# Side-chain recognition at the surface of a Flavobacterium IPExxxVDY family protein

This site on an IPExxxVDY family protein from Flavobacterium mixes hydrophobic side chains with amides, charges and exposed backbone, much of it in loops. A binder must cover the oily groups while compensating the polar ones for the water they lose. Nothing here is measured in a laboratory: structures and outcomes alike are computed.

Target sequence: MAKNDSFQERHLLRIEDYEFQDGNGIRDKYMIVLNRSEDSAFIIHTLTTKQAQGFNPSNSGCFAKSNISFFYISKDEVIGESGFSFELDTFIFFSNNIRKQSLQSLQKYPEKNVILQDIVNKNFLKQLIDCMLNSIFITSEQADSLRKTRIKL

Starting minibinder, 89 residues: DEKLIKNLIKAKKEIVKGGSPKAKPTFKGYMDRFVEYQKKEHGLSKKQYKRLKSIIEDNSPDFFADAEEDDVEDLRDTFDNLADKIKKQ

Predicted complex (target, then binder):
């Protein structure tokens, strides 16, 4: 049986029935694969939230304040080539929403629960990566991986 | 410092669950120890320490919002990177 290898660059994935450790919630988790190597991937884990720390951006995009960097995606904004948009306002905080995970770790998700939801459009991913590269939260290793993806876009 | 990060993740989960009234003070205690550890490890000045502490406090919910035990190494690297960048400012 072939293993699920949905974790490819630019894929927007939905992990169904993910058990979040925020008080017994079971809900879908979204991932955007930023960079893929032979044995690992840098991914963004997204949590939709209504009220992230009092920020009320009027438009999607890159935001920086003295201590905080994030990328904001308003609900209903199309970010996928097939028309995907989030149902809720989504904040990607560069302090925590970025993970490097081995393929072995990622393959622990049951294949039936990993849904290729869309492929993020290049312009969106370009804007996101450029925002990340300017953040103090991005390590040199993460930046190197992001640049490898960026030059393809 | 990975043990401190694991304790921070655990304490954050207790806060989110609405558990013990001691969860917030416990998280604060681990956070204070963690920032002090980073100050010593990177040789931060008093101003650099205050800057690091301010950034971590402002981003505290986001650092641990969806963290799991297999994220500890990435979080450690992120914090080390942050402290190093502050040292160079």
């Amino acid at each position: 049986m072939a293993k699920n290898d949905s974790f490819q660059e630019r894929h927007l994935l939905r992990i169904e029935d993910y058990e979040f450790q925020d008080g017994n919630g079971i809900r879908d988790k979204y991932m955007i694969v930023l960079n893929r190597s032979e044995d690992s991937a840098f991914i963004i884990h997204t949590l939709t939230t209504k009220q992230a720390q009092g920020f009320n951006p009027s438009n999607s995009g890159c935001f920086a304040k003295s201590n905080i960097s994030f990328f904001y995606i308003s609900k209903d904004e199309v970010i996928g080539e097939s028309g995907f948009s989030f149902e809720l306002d989504t904040f990607i905080f560069f302090s925590n929403n970025i993970r490097k995970q081995s393929l072995q770790s990622l393959q622990k998700y049951p294949e039936k629960n990993v849904i290729l939801q869309d492929i993020v459009n290049k312009n969106f991913l370009k804007q996101l990566i450029d925002c990340m590269l300017n953040s103090i939260f991005i390590t040199s290793e993460q930046a190197d991986s992001l640049r490898k993806t960026r030059i393809k876009l | 410092d990975e043990k401190l990060i694991k304790n921070l993740i655990k304490a954050k989960k207790e806060i989110v669950k609405g558990g013990s009234p001691k969860a917030k003070p416990t998280f604060k205690g681990y956070m204070d120890r963690f920032v002090e550890y980073q100050k010593k490890e990177h040789g931060l000045s008093k101003k650099q320490y205050k800057r690091l502490k301010s950034i971590i406090e402002d981003n505290s919910p986001d650092f641990f919002a969806d963290a799991e035990e297999d994220d500890v190494e990435d979080l450690r690297d992120t914090f080390d990177n942050l402290a190093d960048k502050i040292k160079k400012q």

At the outset, binder Ile55 and Phe63 in helix 3 and Leu82 in helix 4 gather around target Phe137. Helix 3 also hydrogen-bonds to target Asn67, while helix 1 reaches target Gln21 and Asp22. Each mutant is made from, and compared with, the best design so far, called the working design.

1. The verdict on Asp58 to Leu: predicted binding is about the same. In helix 3, the aspartate hydrogen-bonds to target Asn67 and lies against Ile68. Leucine cannot make that bond, but the mutant's pose is too uncertain to show whether anything compensates. The starting design stays.

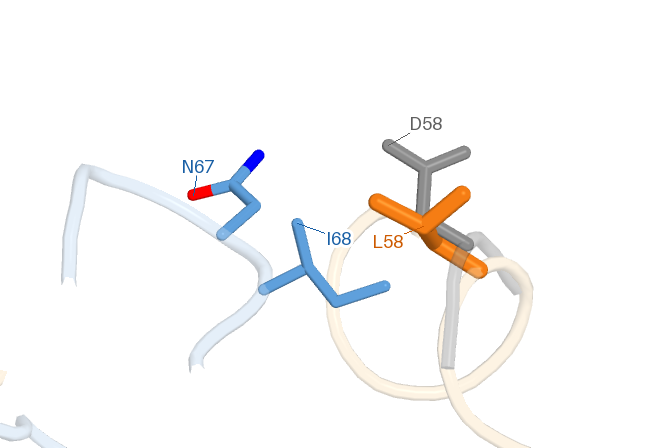
Asp58 to Leu, with the old side chain in gray, the new one in orange, and target Asn67 and Ile68 in blue. Throughout, dashed lines are the polar contacts of just the one model drawn; some don't hold up in repeat predictions, and the text doesn't count them.

2. The mutant combining Asp58 to Asn, Pro61 to Val and Ala65 to Met shows poorer predicted binding. It removes a charge beside target Asn67, replaces a helix 3 proline that grazes target Gln53, and enlarges a loop residue near target Asn96. No reliable pose emerges to explain the decline, and the swaps are dropped.

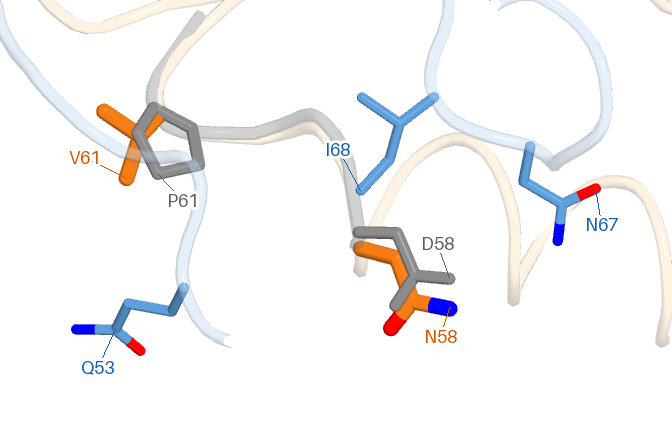
Asp58 to Asn and Pro61 to Val, with target Gln53, Asn67 and Ile68.

3. With Ile55 to Gln, Phe63 to Glu, Asp71 to Phe and Asp74 to Asn, predicted binding is impaired. The first two swaps put polar groups where hydrophobic ones meet target Phe137. In helix 4, the others remove the charge paired with target Arg99 and alter a partner of the target's Lys100 backbone. Any could be costly, but the new pose is uncertain. None is kept.

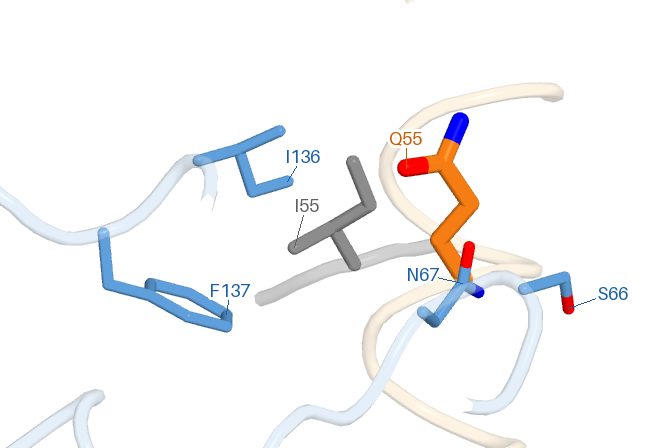
Ile55 to Gln, laid onto the earlier design's pose, with target Ser66, Asn67, Ile136 and Phe137.

4. For Phe63 to Tyr, Ala67 to Asp and Asp77 to Gln, the prediction is weakened binding. Neutralizing binder Asp77 should ease repulsion from target Glu141, and the new loop aspartate could suit target Arg99. Tyrosine, however, brings a hydroxyl that may be costly to bury beside target Ser95 and Phe137. Without a dependable pose these remain guesses, and the working design stands.

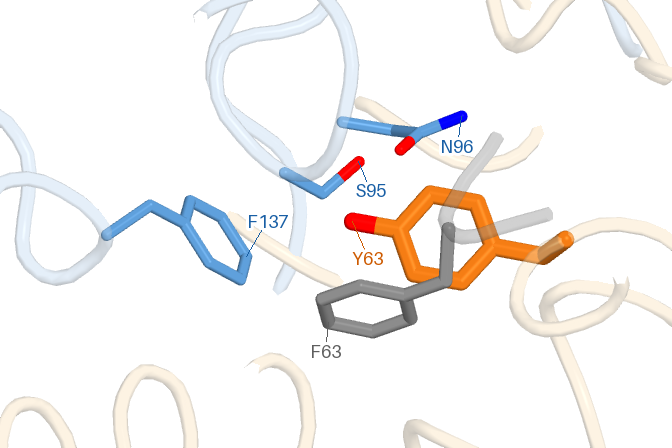
Phe63 to Tyr, laid onto the earlier design's pose, with target Ser95, Asn96 and Phe137.

5. Binding after Lys13 to Gln is predicted to be far better. The helix 1 lysine rests on target Gln21 and hydrogen-bonds to it, whereas glutamine only brushes it. Elsewhere, binder Asp62 gains a salt bridge to target Lys50. Removing the charge may let the binder settle differently, but the local contacts do not explain so large a gain. This mutant becomes the working design.

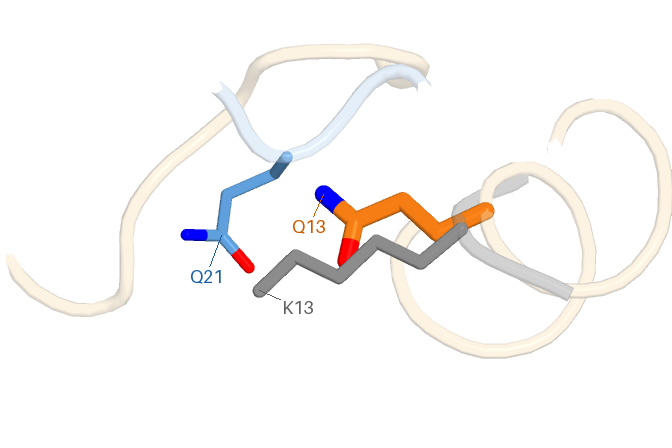
Lys13 to Gln, with target Gln21.

6. In the Leu82 to Val mutant, the modelled hold on the target is weaker. Valine still touches target Ile136 and Phe137, but being shorter it may fill the space less well. Binder Glu68 gains contact with target Gln21, while binder Ser54 loses its backbone hydrogen bond to target Asn67. The working design is unchanged.

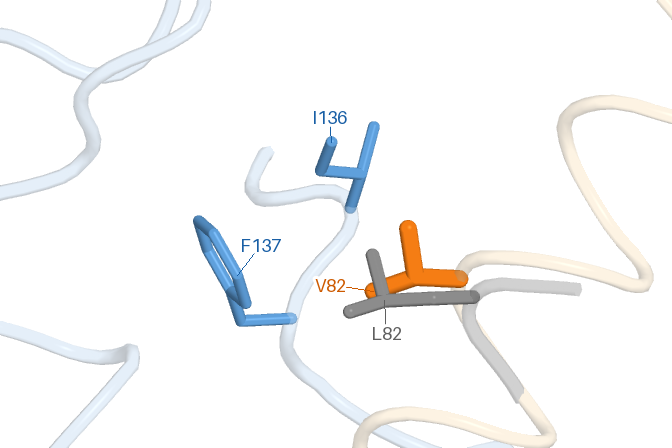
Leu82 to Val, with target Ile136 and Phe137.

7. The verdict on Gln13 to Lys, Asp58 to His, Asp62 to Leu and Phe63 to Ile: poorer predicted binding. His58 touches target Ile68 instead of bonding to Asn67, Leu62 trades the salt bridge to target Lys50 for contact with Phe93, and Ile63 no longer reaches target Phe137. The set also reverses the favorable swap at binder position 13, so there are several plausible causes. It is discarded.

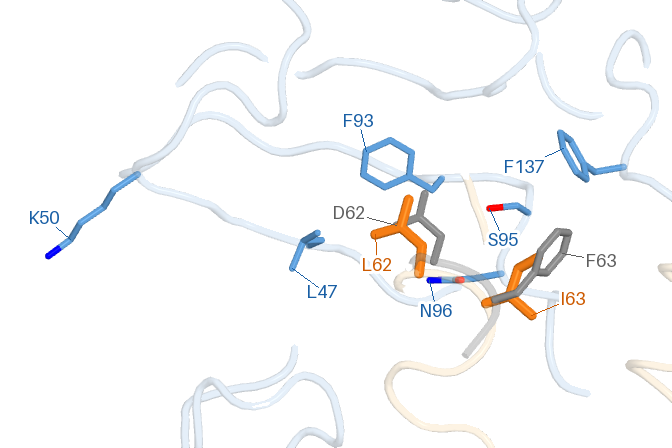
Asp62 to Leu and Phe63 to Ile, with target Lys50, Phe93, Ser95, Asn96 and Phe137.

8. The mutant carrying Phe63 to Ile, Asp74 to Gly and Asn81 to Glu shows poorer computed binding. Isoleucine again misses target Phe137, and glycine, a poor helix former, gives up the hydrogen bond to the target's Lys100 backbone. In helix 4, position 81 switches its hydrogen bonding from the backbone of target Ile136 and Ile138 to Ser140. These effects cannot be separated, and the mutant is set aside.

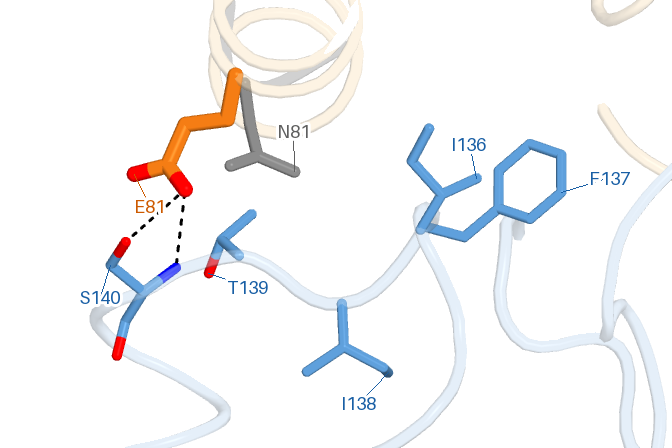
Asn81 to Glu, with target Ile136 through Ser140.

9. With Gln13 to His, Arg51 to Ala, Ala67 to Pro and Leu82 to Met, predicted binding is severely impaired. Alanine cannot replace the arginine's hydrogen bond from helix 3 to target Asn67, proline constrains a binder loop, and methionine changes the shape offered to target Ile136 and Phe137. Binder Gln13 has little contact to lose. The mutant cannot be placed reliably, leaving the cause open, and it is dropped.

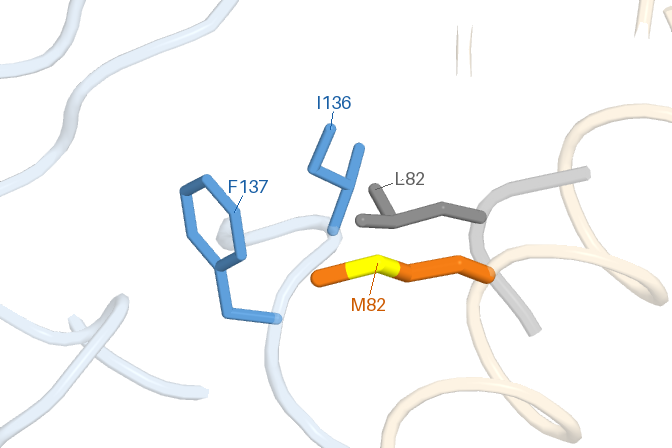
Leu82 to Met, with target Ile136 and Phe137.

10. For Ser54 to Pro, the prediction is greatly weakened binding. The serine hydrogen-bonds to target Asn67 through both side chain and backbone. Proline lacks a hydroxyl and a backbone NH, so it probably costs polar contact and distorts helix 3, although no trustworthy pose confirms this. Serine stays.

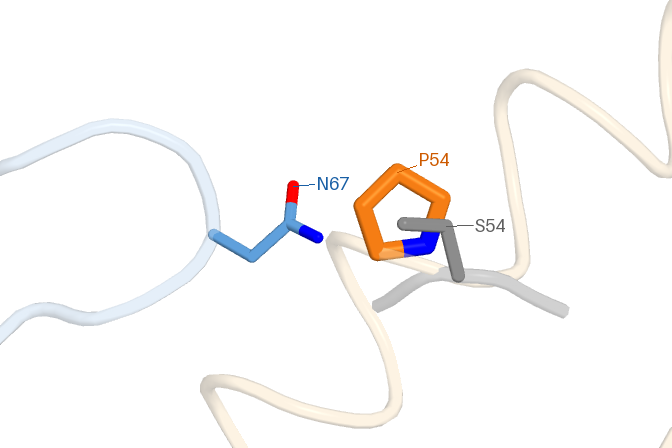
Ser54 to Pro, laid onto the earlier design's pose, with target Asn67.

11. Binding after Pro61 to Tyr is expected to improve. The proline has no lasting contact with the target, whereas tyrosine hydrogen-bonds to target Asp22. A phenolic hydroxyl is a good donor to a carboxylate, and removing proline may also relax helix 3. The swap joins the working design.

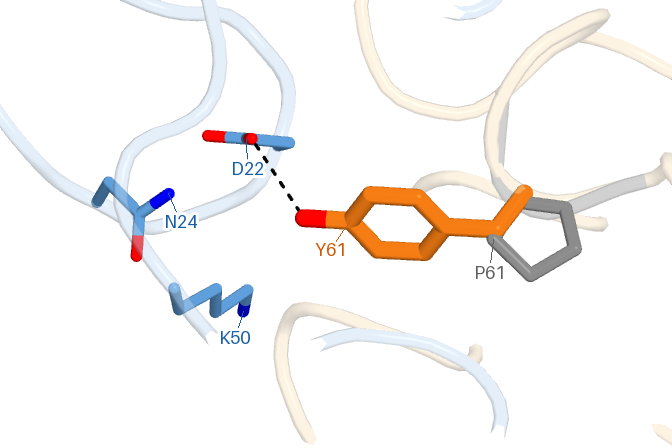
Pro61 to Tyr, with target Asp22, Asn24 and Lys50.

12. In the mutant with Ser54 to Asp, Phe63 to Ile and Asn81 to Gln, the modelled association is far weaker. The swaps replace the hydroxyl serving target Asn67 with a charge, remove the ring beside target Phe137, and lengthen the amide bonded to the target's Ile136 backbone. Disturbing all these places may be too much, though the resulting pose is unclear. None is carried forward.

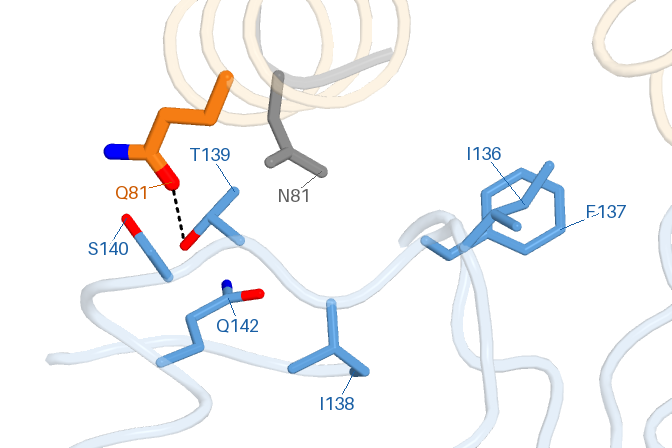
Asn81 to Gln, with target Ile136 through Ser140 and Gln142.

13. The verdict on Gly18 to Tyr, Asp62 to His, Thr78 to Met and Leu82 to Val: improved predicted binding. His62 keeps contact with target Phe93 and adds packing and a backbone hydrogen bond to Asn96. In helix 4, Met78 settles against target Ser95 and Phe137, where threonine only skims the surface. Its reach may offset the smaller Val82, unfavorable alone, but no mutant isolates this. Tyr18, in helix 1, makes no stable target contact. All four swaps are kept.

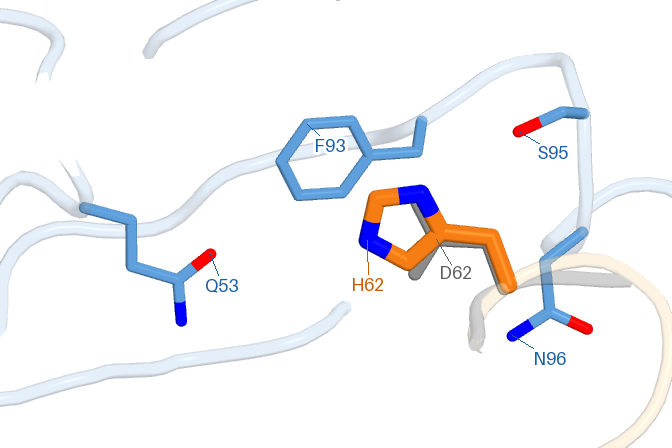
Asp62 to His, with target Gln53, Phe93, Ser95 and Asn96.

14. The mutant with Phe63 to Trp, Ala65 to Ile and Asp70 to Gln shows far poorer predicted binding. Tryptophan still meets target Phe137 and even hydrogen-bonds to Ser95. However, Ile65 loses the backbone pairing with target Asp22, and Gln70 loses the hydrogen bond to target Ser105. Binder Lys17 and Tyr61 also give up their bonds to target Gln21 and Asp22, suggesting that a loosened grip on this loop contributes. The working design stands.

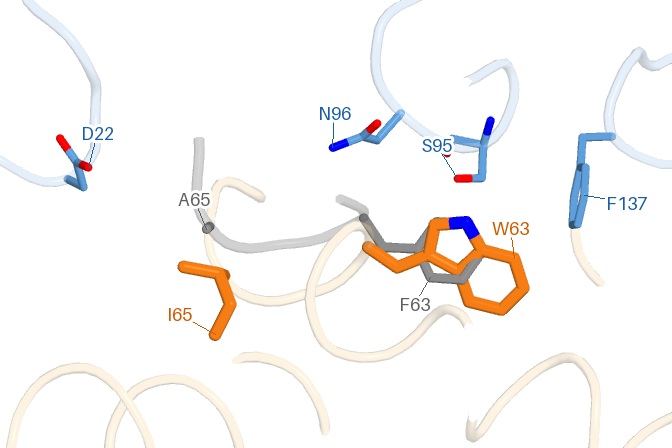
Phe63 to Trp and Ala65 to Ile, with target Asp22, Ser95, Asn96 and Phe137.

15. With Ala11 to Glu, Asp58 to Leu and Asn81 to Glu, computed binding is improved. Leu58 gives up the hydrogen bond to target Asn67 but lies against both Asn67 and Ile68. Glu81 leaves the backbone of target Ile136 and Ile138 for the side chain and backbone of Ser140, whose donors suit a carboxylate. Glu11, in helix 1, has no persistent target contact. Since Leu58 is neutral in mutant 1 and Glu81 appears in the poorer mutant 8, credit belongs to the combination, which is adopted.

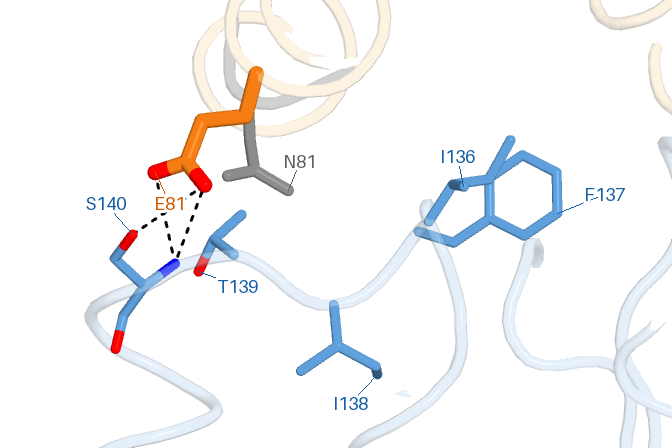
Asn81 to Glu, with the target segment from Ile136 to Ser140.

16. In the Asp71 to Glu mutant, the predicted hold on the target is far weaker. The salt bridge to target Arg99 survives, but the pose shifts. Binder Val16 and Lys17 leave target Asp22 and Gln21, while binder Leu4 and Leu8 come against target Phe70. Accommodating the extra methylene may push the binder out of register. Aspartate stays.

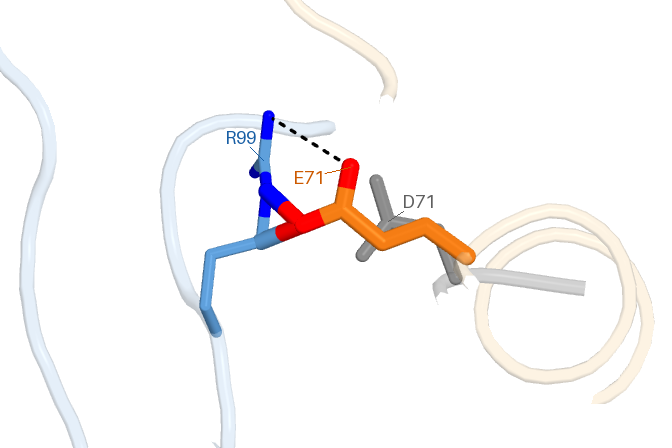
Asp71 to Glu, with target Arg99.

The best design overall is mutant 15, predicted to bind far better than the start, with a confidently modelled interface. It accumulates Glu11, Gln13, Tyr18, Leu58, Tyr61, His62, Met78, Glu81 and Val82.

Final sequence: DEKLIKNLIKEKQEIVKYGSPKAKPTFKGYMDRFVEYQKKEHGLSKKQYKRLKSIIELNSYHFFADAEEDDVEDLRDMFDEVADKIKKQ

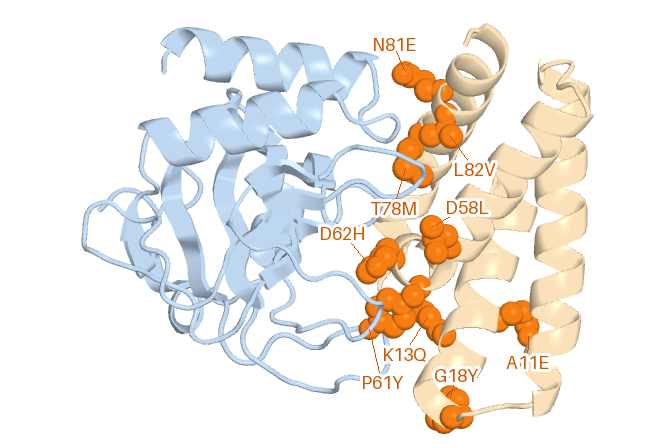
The whole final complex, with the target in pale blue, the binder in pale orange, and side chains that differ from the start as orange spheres.

For this target, the predictions favor a hydrophobic center, with binder Ile55, Phe63, Met78 and Val82 around target Phe137. Beside it, binder Leu58 covers target Ile68, and binder His62 meets target Phe93. At the rim they favor polar groups of matched reach: binder Arg51 and Asn59 for target Asn67, a tyrosine donor at 61 and the Ala65 backbone for target Asp22, a short acid at 71 for target Arg99, and a longer acid at 81 for target Ser140. Glutamine is strongly preferred to lysine at binder position 13, for reasons the contacts leave unclear.

The predictions argue against proline at binder position 54, a longer acid at 71, and shrinking Leu82 on its own. Every mutant that replaces Phe63 also fares worse, although always alongside other swaps, so keeping that phenylalanine is the cautious choice.